Target, a MoaD/ThiS family protein from a Phycisphaerae bacterium: MGSRPAAARPRERASSESTRRERTLGAVQIRVLIFGGAAALAGARSVTVEVDPPRCDLVLDALGRTLPALRPQLASARLAVNHEFAAFDRPISPEDEVALIAMVSGG

Starting binder, a nanobody (VHH) of 116 residues: QVQLVESGGGLVQPGGRLRLSCAASGFSGSVGHMQWYRQSPGTERELVAAILIKMGLTDYGDSVKGRFTISRDNAKTTVYLEMNSLKPEDTATYYCSAYRKGVEYWGRGTQVTVSS

The predicted pose of the binder on its target:
């Protein structure tokens, strides 16, 4: 009687897109590369955060919650999106390449 | 297919220098992020140097700052590691990595041995 996985119907292209929306549950997963020496502080070379909507400022907020060791560096950190510095209100898609630039000078 | 090939490792005396190369091929599009990691026996893998190729930003592990320099060629997505003032504690296997579209790629590594 346990939970039943939802059976995707492979022939309903529009229906499968609608079904996949429910699996996001209002949040989008964004994978963030932790550039340079900050990766050691984070304990990871990349991390995935869930944000809604997927915007750079909300990704930075989520990084602070997910990686508290980086919070001091996050005050002056920026995101790079597709190899360019991004405005804080820039939208992000799951296909974008996102990197956190949080310099760990003095360490 | 996707490949990262390191070269330039070898045996060198303390105070010596080496230049490592990492050639990237088989990527569909430009590789924006490349880096060097190293691992010595009995230790965890550690960052040596990183570069965001398009932006030109670099960063270094604390133990190599001032001695090592990462650079890039602008035509072939090759990165270099110039290693100066080498010490026995720099003895390690040096790995090149690239990060593209959520996927991390690694080379097979090249051995650097610094011994008197």
């Amino acid at each position: 009687m346990g939970s039943r996985p939802a059976a995707a119907r492979p022939r309903e292209r529009a229906s499968s897109e609608s079904t996949r929306r429910e699996r996001t549950l209002g949040a989008v997963q964004i994978r963030v590369l932790i550039f340079g020496g900050a990766a050691a502080l984070a304990g990871a070379r990349s991390v995935t955060v869930e944000v809604d909507p997927p915007r750079c400022d909300l990704v930075l907020d989520a990084l602070g919650r997910t990686l508290p060791a980086l919070r001091p560096q996050l005050a002056s950190a920026r995101l790079a999106v597709n190899h360019e510095f991004a405005a804080f209100d820039r939208p992000i898609s799951p296909e974008d390449e996102v990197a956190l630039i949080a310099m760990v000078s003095g360490g | 297919q996707v490949q990262l090939v390191e070269s330039g490792g070898g045996l060198v005396q303390p105070g010596g220098r080496l230049r490592l190369s990492c050639a990237a091929s088989g990527f569909s599009g430009s590789v924006g992020h490349m880096q060097w990691y190293r691992q010595s026996p009995g230790t965890e893998r550690e960052l040596v140097a990183a570069i965001l190729i398009k932006m030109g930003l670099t960063d270094y592990g604390d133990s190599v700052k001032g001695r090592f320099t990462i650079s890039r060629d602008n035509a072939k997505t090759t990165v270099y590691l110039e290693m100066n003032s080498l010490k026995p504690e720099d003895t390690a296997t040096y790995y090149c990595s690239a990060y593209r579209k959520g996927v991390e790629y690694w080379g097979r590594g090249t051995q650097v041995t610094v011994s008197s």

The site on the target took in strand residues R31, V32, L33, S46, A80, A99 and I101, helix residues G37 and A39, and loop residues F35, G36, R45, H83, E84, F85, D96, E97, M103 and S105. It mixed exposed nonpolar side chains with charges of both signs. Residues are numbered sequentially along each chain, with no antibody numbering scheme. Nothing here was measured: all structures and effects on binding are computational predictions.

The starting binder covered the target's F35, F85 and I101 mainly with CDR2, while CDR3 reached toward the target's L33, R45 and E97. CDR1 and the framework added further contacts. Each candidate carried one swap and was compared with the working design, the best sequence up to that point.

## Candidate 1: T58V

T58V, applied to the starting binder, yielded a design predicted to bind about as well. T58 in CDR2 had only grazed the target's F35 and M103, and V58 kept just the glancing contact with F35. Valine has nearly the shape of threonine, with a methyl in place of the hydroxyl, and the added nonpolar surface probably lay too far from the target to be useful. The starting binder remained the working design.

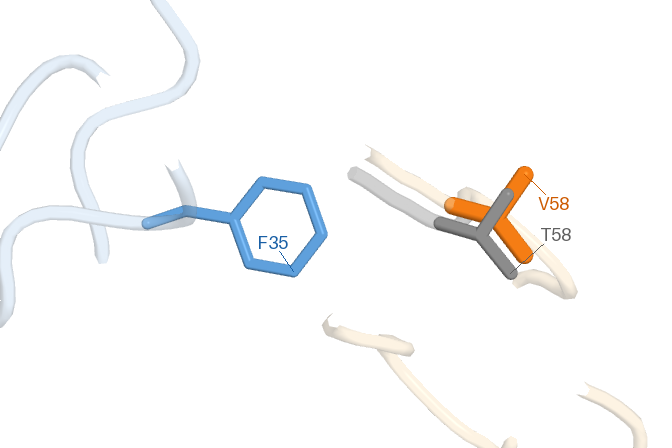
T58V beside target F35, with the old side chain in gray, the new one in orange and the target's residues in blue. Dashes in these pictures mark polar contacts in a single prediction; some don't hold up in repeat predictions, and the text doesn't count them.

## Candidate 2: G102N

When G102N was introduced, the predicted complex was tighter. G102 in CDR3 had made only slight contact with the target's R31. N102 rested against R31 and formed a hydrogen bond with it involving the backbone.

Asparagine offered a compact, polar side chain suited to the surroundings of an arginine. Replacing glycine also narrows the conformations open to a loop, so the gain may have come from a steadier CDR3 as well as the new contact. G102N was carried into the working design.

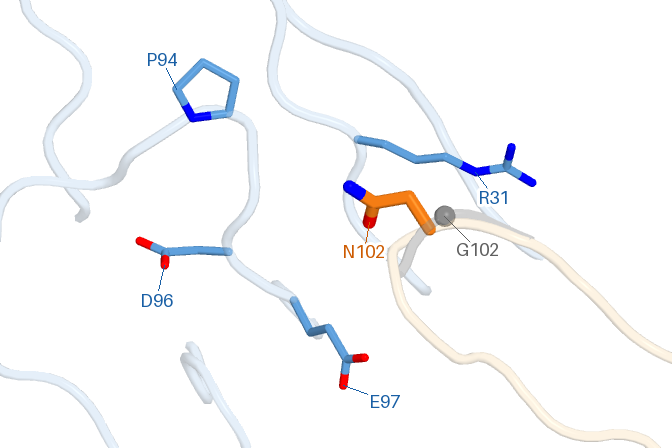
G102N with target R31, P94, D96 and E97.

## Candidate 3: M55V

Given M55V, the model expected essentially unaltered binding. In the working design, M55 in CDR2 stretched across the target's A80, H83, E84, F85 and I101, whereas the shorter V55 reached only F85. Elsewhere, binder L52 lost its contact with target I101, binder L57 lost target F85, and binder N102 came to lie against target E97.

The contacts did not readily explain why so much could be lost at no predicted cost. Possibly a nonpolar group next to F85 supplied most of what this position contributed. M55 was retained.

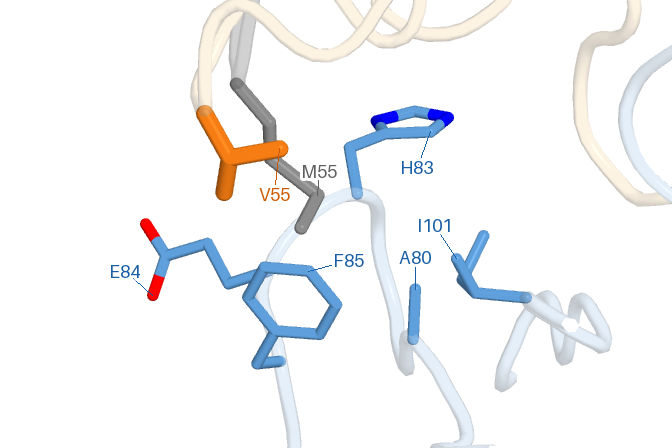
M55V with target A80, H83, E84, F85 and I101.

## Candidate 4: L52A

L52A, applied to the working design, yielded a binder predicted to hold the target more tightly. L52 in CDR2 had touched the target's F35 and I101, and A52 kept only F35. Nearby, binder H33 and D59 lost contact with target F35, and binder L57 with target I101. In exchange, binder K54 settled against target E84, binder Y99 against target E97, and binder E104 against target R45.

One reading was that leucine had slightly crowded the nonpolar patch, and that a methyl group let the binder seat better against the charged residues around it. L52A joined G102N in the working design.

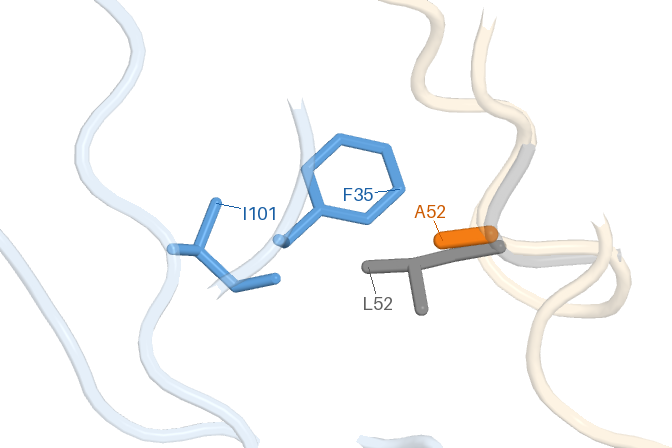
L52A with target F35 and I101.

## Candidate 5: A52P

When A52P was introduced, the predicted complex was far weaker. A52 had sat against the target's F35, but the proline variant could not be placed reliably on the target, so its contacts were unknown.

Proline is also fairly small and nonpolar, but its ring restricts the backbone and removes the amide hydrogen. Since both leucine and alanine had been accommodated, a distortion at the start of CDR2 seemed a likelier cause than size. The working design kept A52.

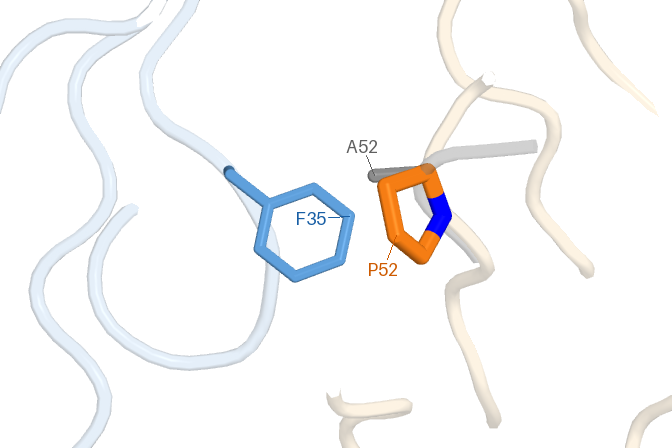
A52P laid onto the working design's pose, next to target F35.

## Candidate 6: S30T

Given S30T, the model expected binding to stay about the same. S30 in CDR1 had just brushed the target's H83, and T30, with its extra methyl, made fuller contact with that residue. The contact presumably sat at the rim of the interface, where a little more covered surface was worth little. The swap was not carried forward.

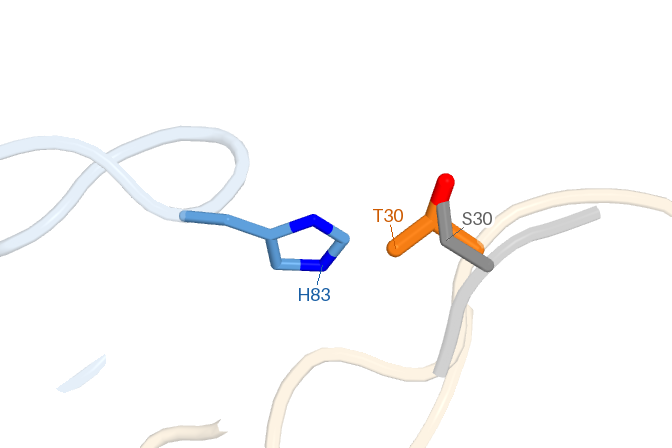
S30T next to target H83.

## Candidate 7: D59G

D59G, applied to the working design, yielded a far looser binder in the prediction. D59 in CDR2 had lain against the target's G36 and M103 and hydrogen-bonded to the backbone of target G37. The glycine variant gave no trustworthy bound structure.

Target glycines leave their backbone accessible, and an aspartate is well suited to accepting a hydrogen bond from an exposed amide. Removing the side chain probably cost that anchor along with the neighboring contacts, and the added flexibility may have contributed. D59 stayed.

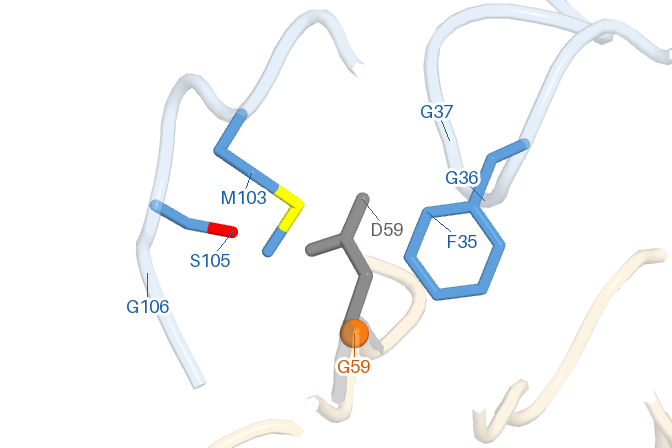
D59G placed on the working design's pose, with target F35, G36, G37, M103, S105 and G106.

## Candidate 8: L57V

When L57V was introduced, the predicted complex was about as tight as before. L57 in CDR2 had leaned on the target's F85, and V57 touched both F85 and F35. Either branched, nonpolar side chain appeared adequate beside these aromatic rings, and the added contact brought no evident advantage. The working design kept L57.

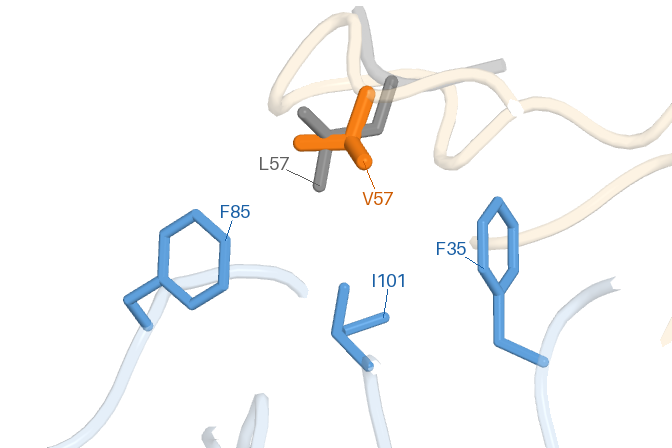
L57V with target F35, F85 and I101.

## Candidate 9: S30N

Given S30N, the model expected no real change in binding. Like the serine it replaced in CDR1, N30 only skimmed the target's H83. Its amide could both donate and accept hydrogen bonds but found no such partner on the target, consistent with a position largely exposed to solvent. S30 was kept.

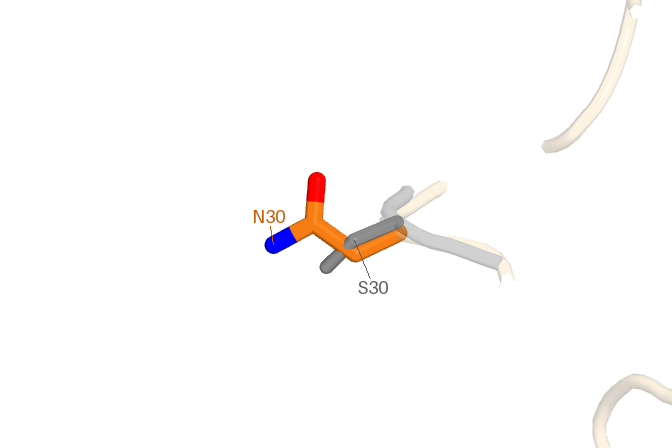
S30N, with no target residue near enough to be drawn.

## Candidate 10: M55E

M55E, applied to the working design, yielded a binder predicted to be much looser. M55 had spanned the target's A80, H83, E84 and F85, and no dependable docking arrangement emerged for E55.

Glutamate is close to methionine in length, but it would have brought a negative charge next to target E84 and onto the nonpolar surface of A80 and F85. Valine had been tolerated here earlier, which suggested that the position could give up reach more easily than it could take an acid. M55 stayed in the working design.

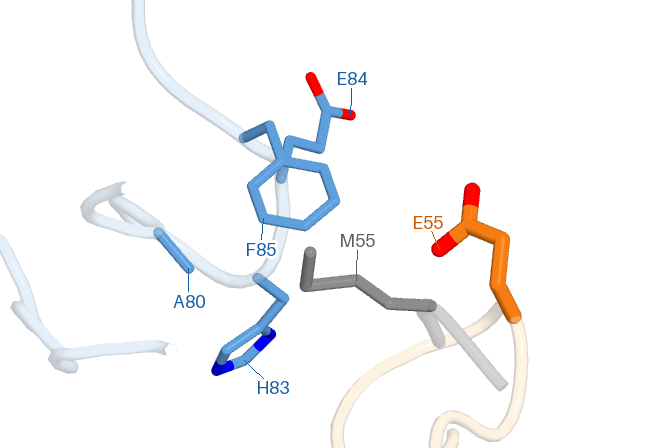
M55E overlaid on the working design's pose, with target A80, H83, E84 and F85.

## Candidate 11: G32E

When G32E was introduced, the predicted complex was much weaker. G32 in CDR1 had lightly touched the target's H83 and E97. E32 pressed against target L33 and placed its carboxylate close to the like charge of target E97. Binder K54 lost both its close contact and its salt bridge with target E84, and binder D59 lost contact with target G36.

There were gains too: binder H33 met target F35, binder L57 met target I101, and binder Y37 hydrogen-bonded to target R45. These did not compensate. Charge repulsion and added bulk probably shifted the binder into a poorer fit, though their shares could not be separated. G32 was retained.

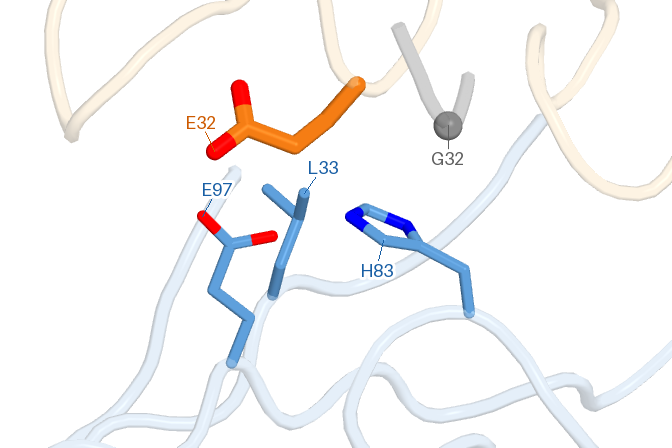
G32E with target L33, H83 and E97.

## Candidate 12: S30D

Given S30D, the model expected roughly unaltered binding. D30 had the same marginal contact with the target's H83 as serine. Binder K54 no longer sat as snugly against target E84, though their salt bridge persisted.

Serine, threonine, asparagine and aspartate had now all behaved alike at this CDR1 position. Unlike position 32, it took an acid without predicted harm, probably because the charge could remain in solvent. The working design was unchanged.

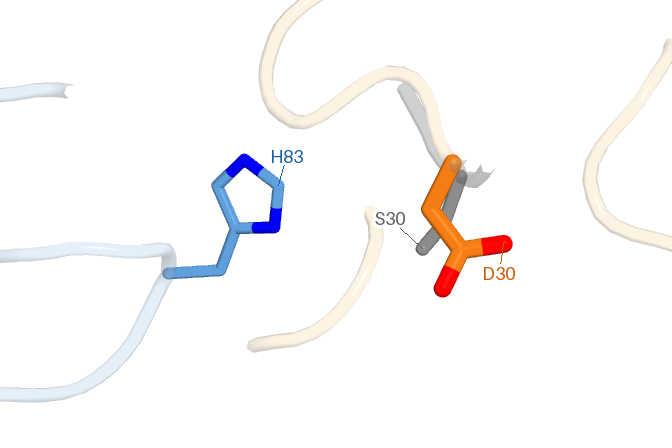
S30D beside target H83.

## Candidate 13: K101R

K101R, applied to the working design, yielded a binder predicted to be about equivalent. K101 in CDR3 had made a backbone hydrogen bond with the target's E97, and R101 preserved it. Binder K54 again eased away from target E84 without losing the salt bridge.

The swap conserved the positive charge, and the bond at this position involved the backbone, which may explain why the choice of basic side chain mattered little. K101 was kept.

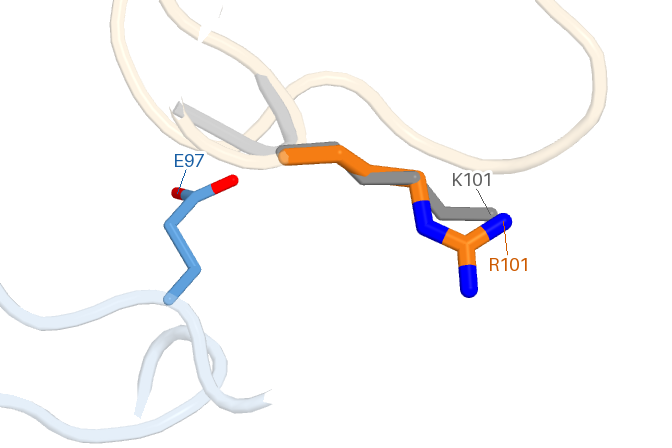
K101R next to target E97.

## Candidate 14: E104T

When E104T was introduced, the predicted complex was far weaker. E104 in CDR3 had lain along the target's R45 and formed a salt bridge with it. With threonine there, the binder had no well-defined position on the target.

Threonine is polar, but it is neutral and shorter than glutamate. It probably could replace neither the charge pairing nor the contact along the arginine. E104 remained.

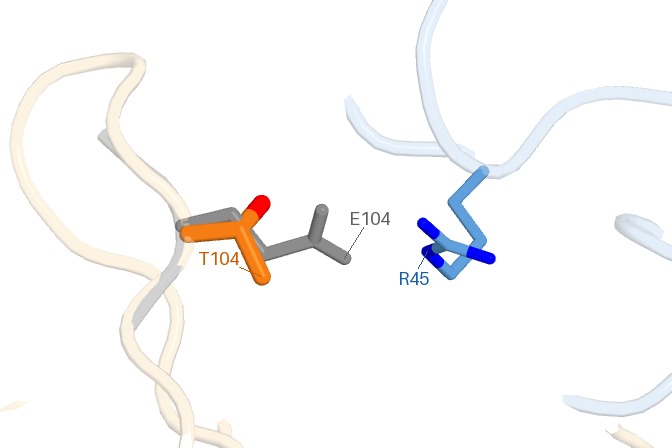
E104T set onto the working design's pose, beside target R45.

## Candidate 15: E104R

Given E104R, the model expected greatly diminished binding. The salt bridge from binder E104 to target R45 was no longer possible, and no credible complex emerged.

Arginine had ample length but would have faced R45 with a like charge. Repulsion may have added to the damage, although the threonine result suggested that losing the glutamate was enough. The swap was dropped.

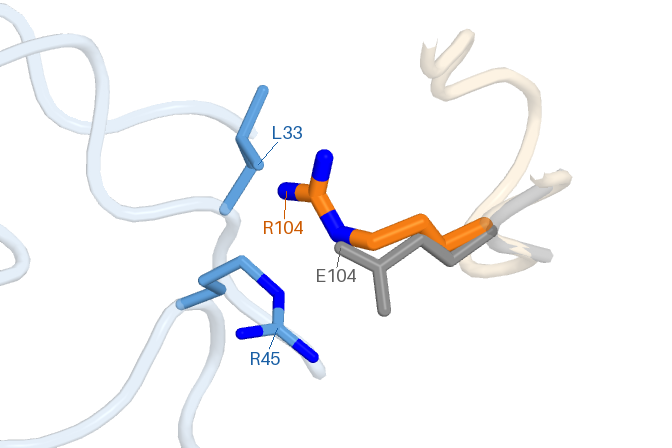
E104R superimposed on the working design's pose, with target L33 and R45.

## Candidate 16: E104G

E104G, applied to the working design, yielded a binder predicted to be far looser. Glycine left no side chain to pair with the target's R45, and the bound arrangement was again too uncertain to interpret.

A short polar residue, a long basic one and glycine had all fared poorly in this position. The loss of the acidic partner for R45 was the simplest shared explanation. The working design kept E104.

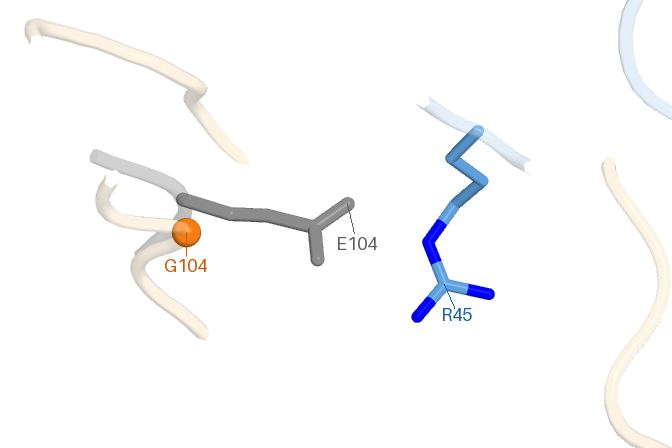
E104G mapped onto the working design's pose, near target R45.

## Final design and what the predictions favored

The best design overall carried L52A+G102N: QVQLVESGGGLVQPGGRLRLSCAASGFSGSVGHMQWYRQSPGTERELVAAIAIKMGLTDYGDSVKGRFTISRDNAKTTVYLEMNSLKPEDTATYYCSAYRKNVEYWGRGTQVTVSS

It was predicted to bind far better than the starting binder, and its interface was modelled with confidence.

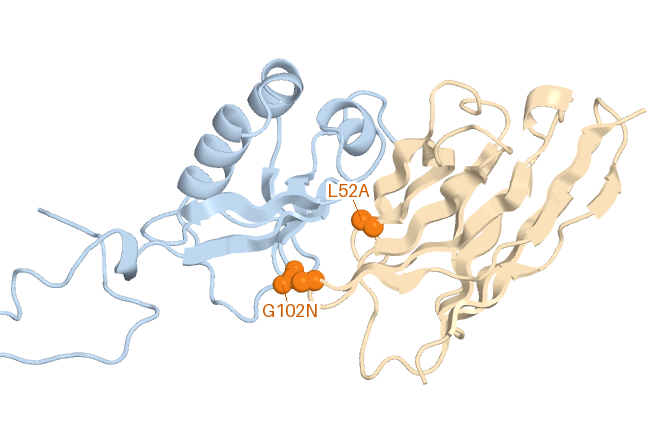
The whole final complex, with the target in pale blue, the binder in pale orange and the side chains changed from the start as orange spheres.

The predictions favored a binder with modest nonpolar side chains over the target's aromatic patch. Binder A50 and A52 met target F35, with alanine preferred to leucine at 52. Binder M55 and L57 covered target F85, and valine served about as well at either position. Binder H33 and Y99 lay on target L33, and binder L47 on target G36, though these were never varied.

Around that patch, the predictions favored matched polar partners. Binder position 104 called for glutamate against target R45, which framework residues Y37 and W106 also flanked. Position 59 was best left as aspartate, bonded to the backbone of target G37, and 102 did better with asparagine than glycine beside target R31. Binder K54 paired with target E84, although its role was not tested directly. Position 101 accepted lysine or arginine, 30 accepted each small polar residue tried, and 58 accepted threonine or valine.

The changes to avoid, by these predictions, were glutamate at binder positions 32 or 55, close to the target's E97 and E84 respectively, proline at 52, and removal of the acidic side chain at 59 or 104.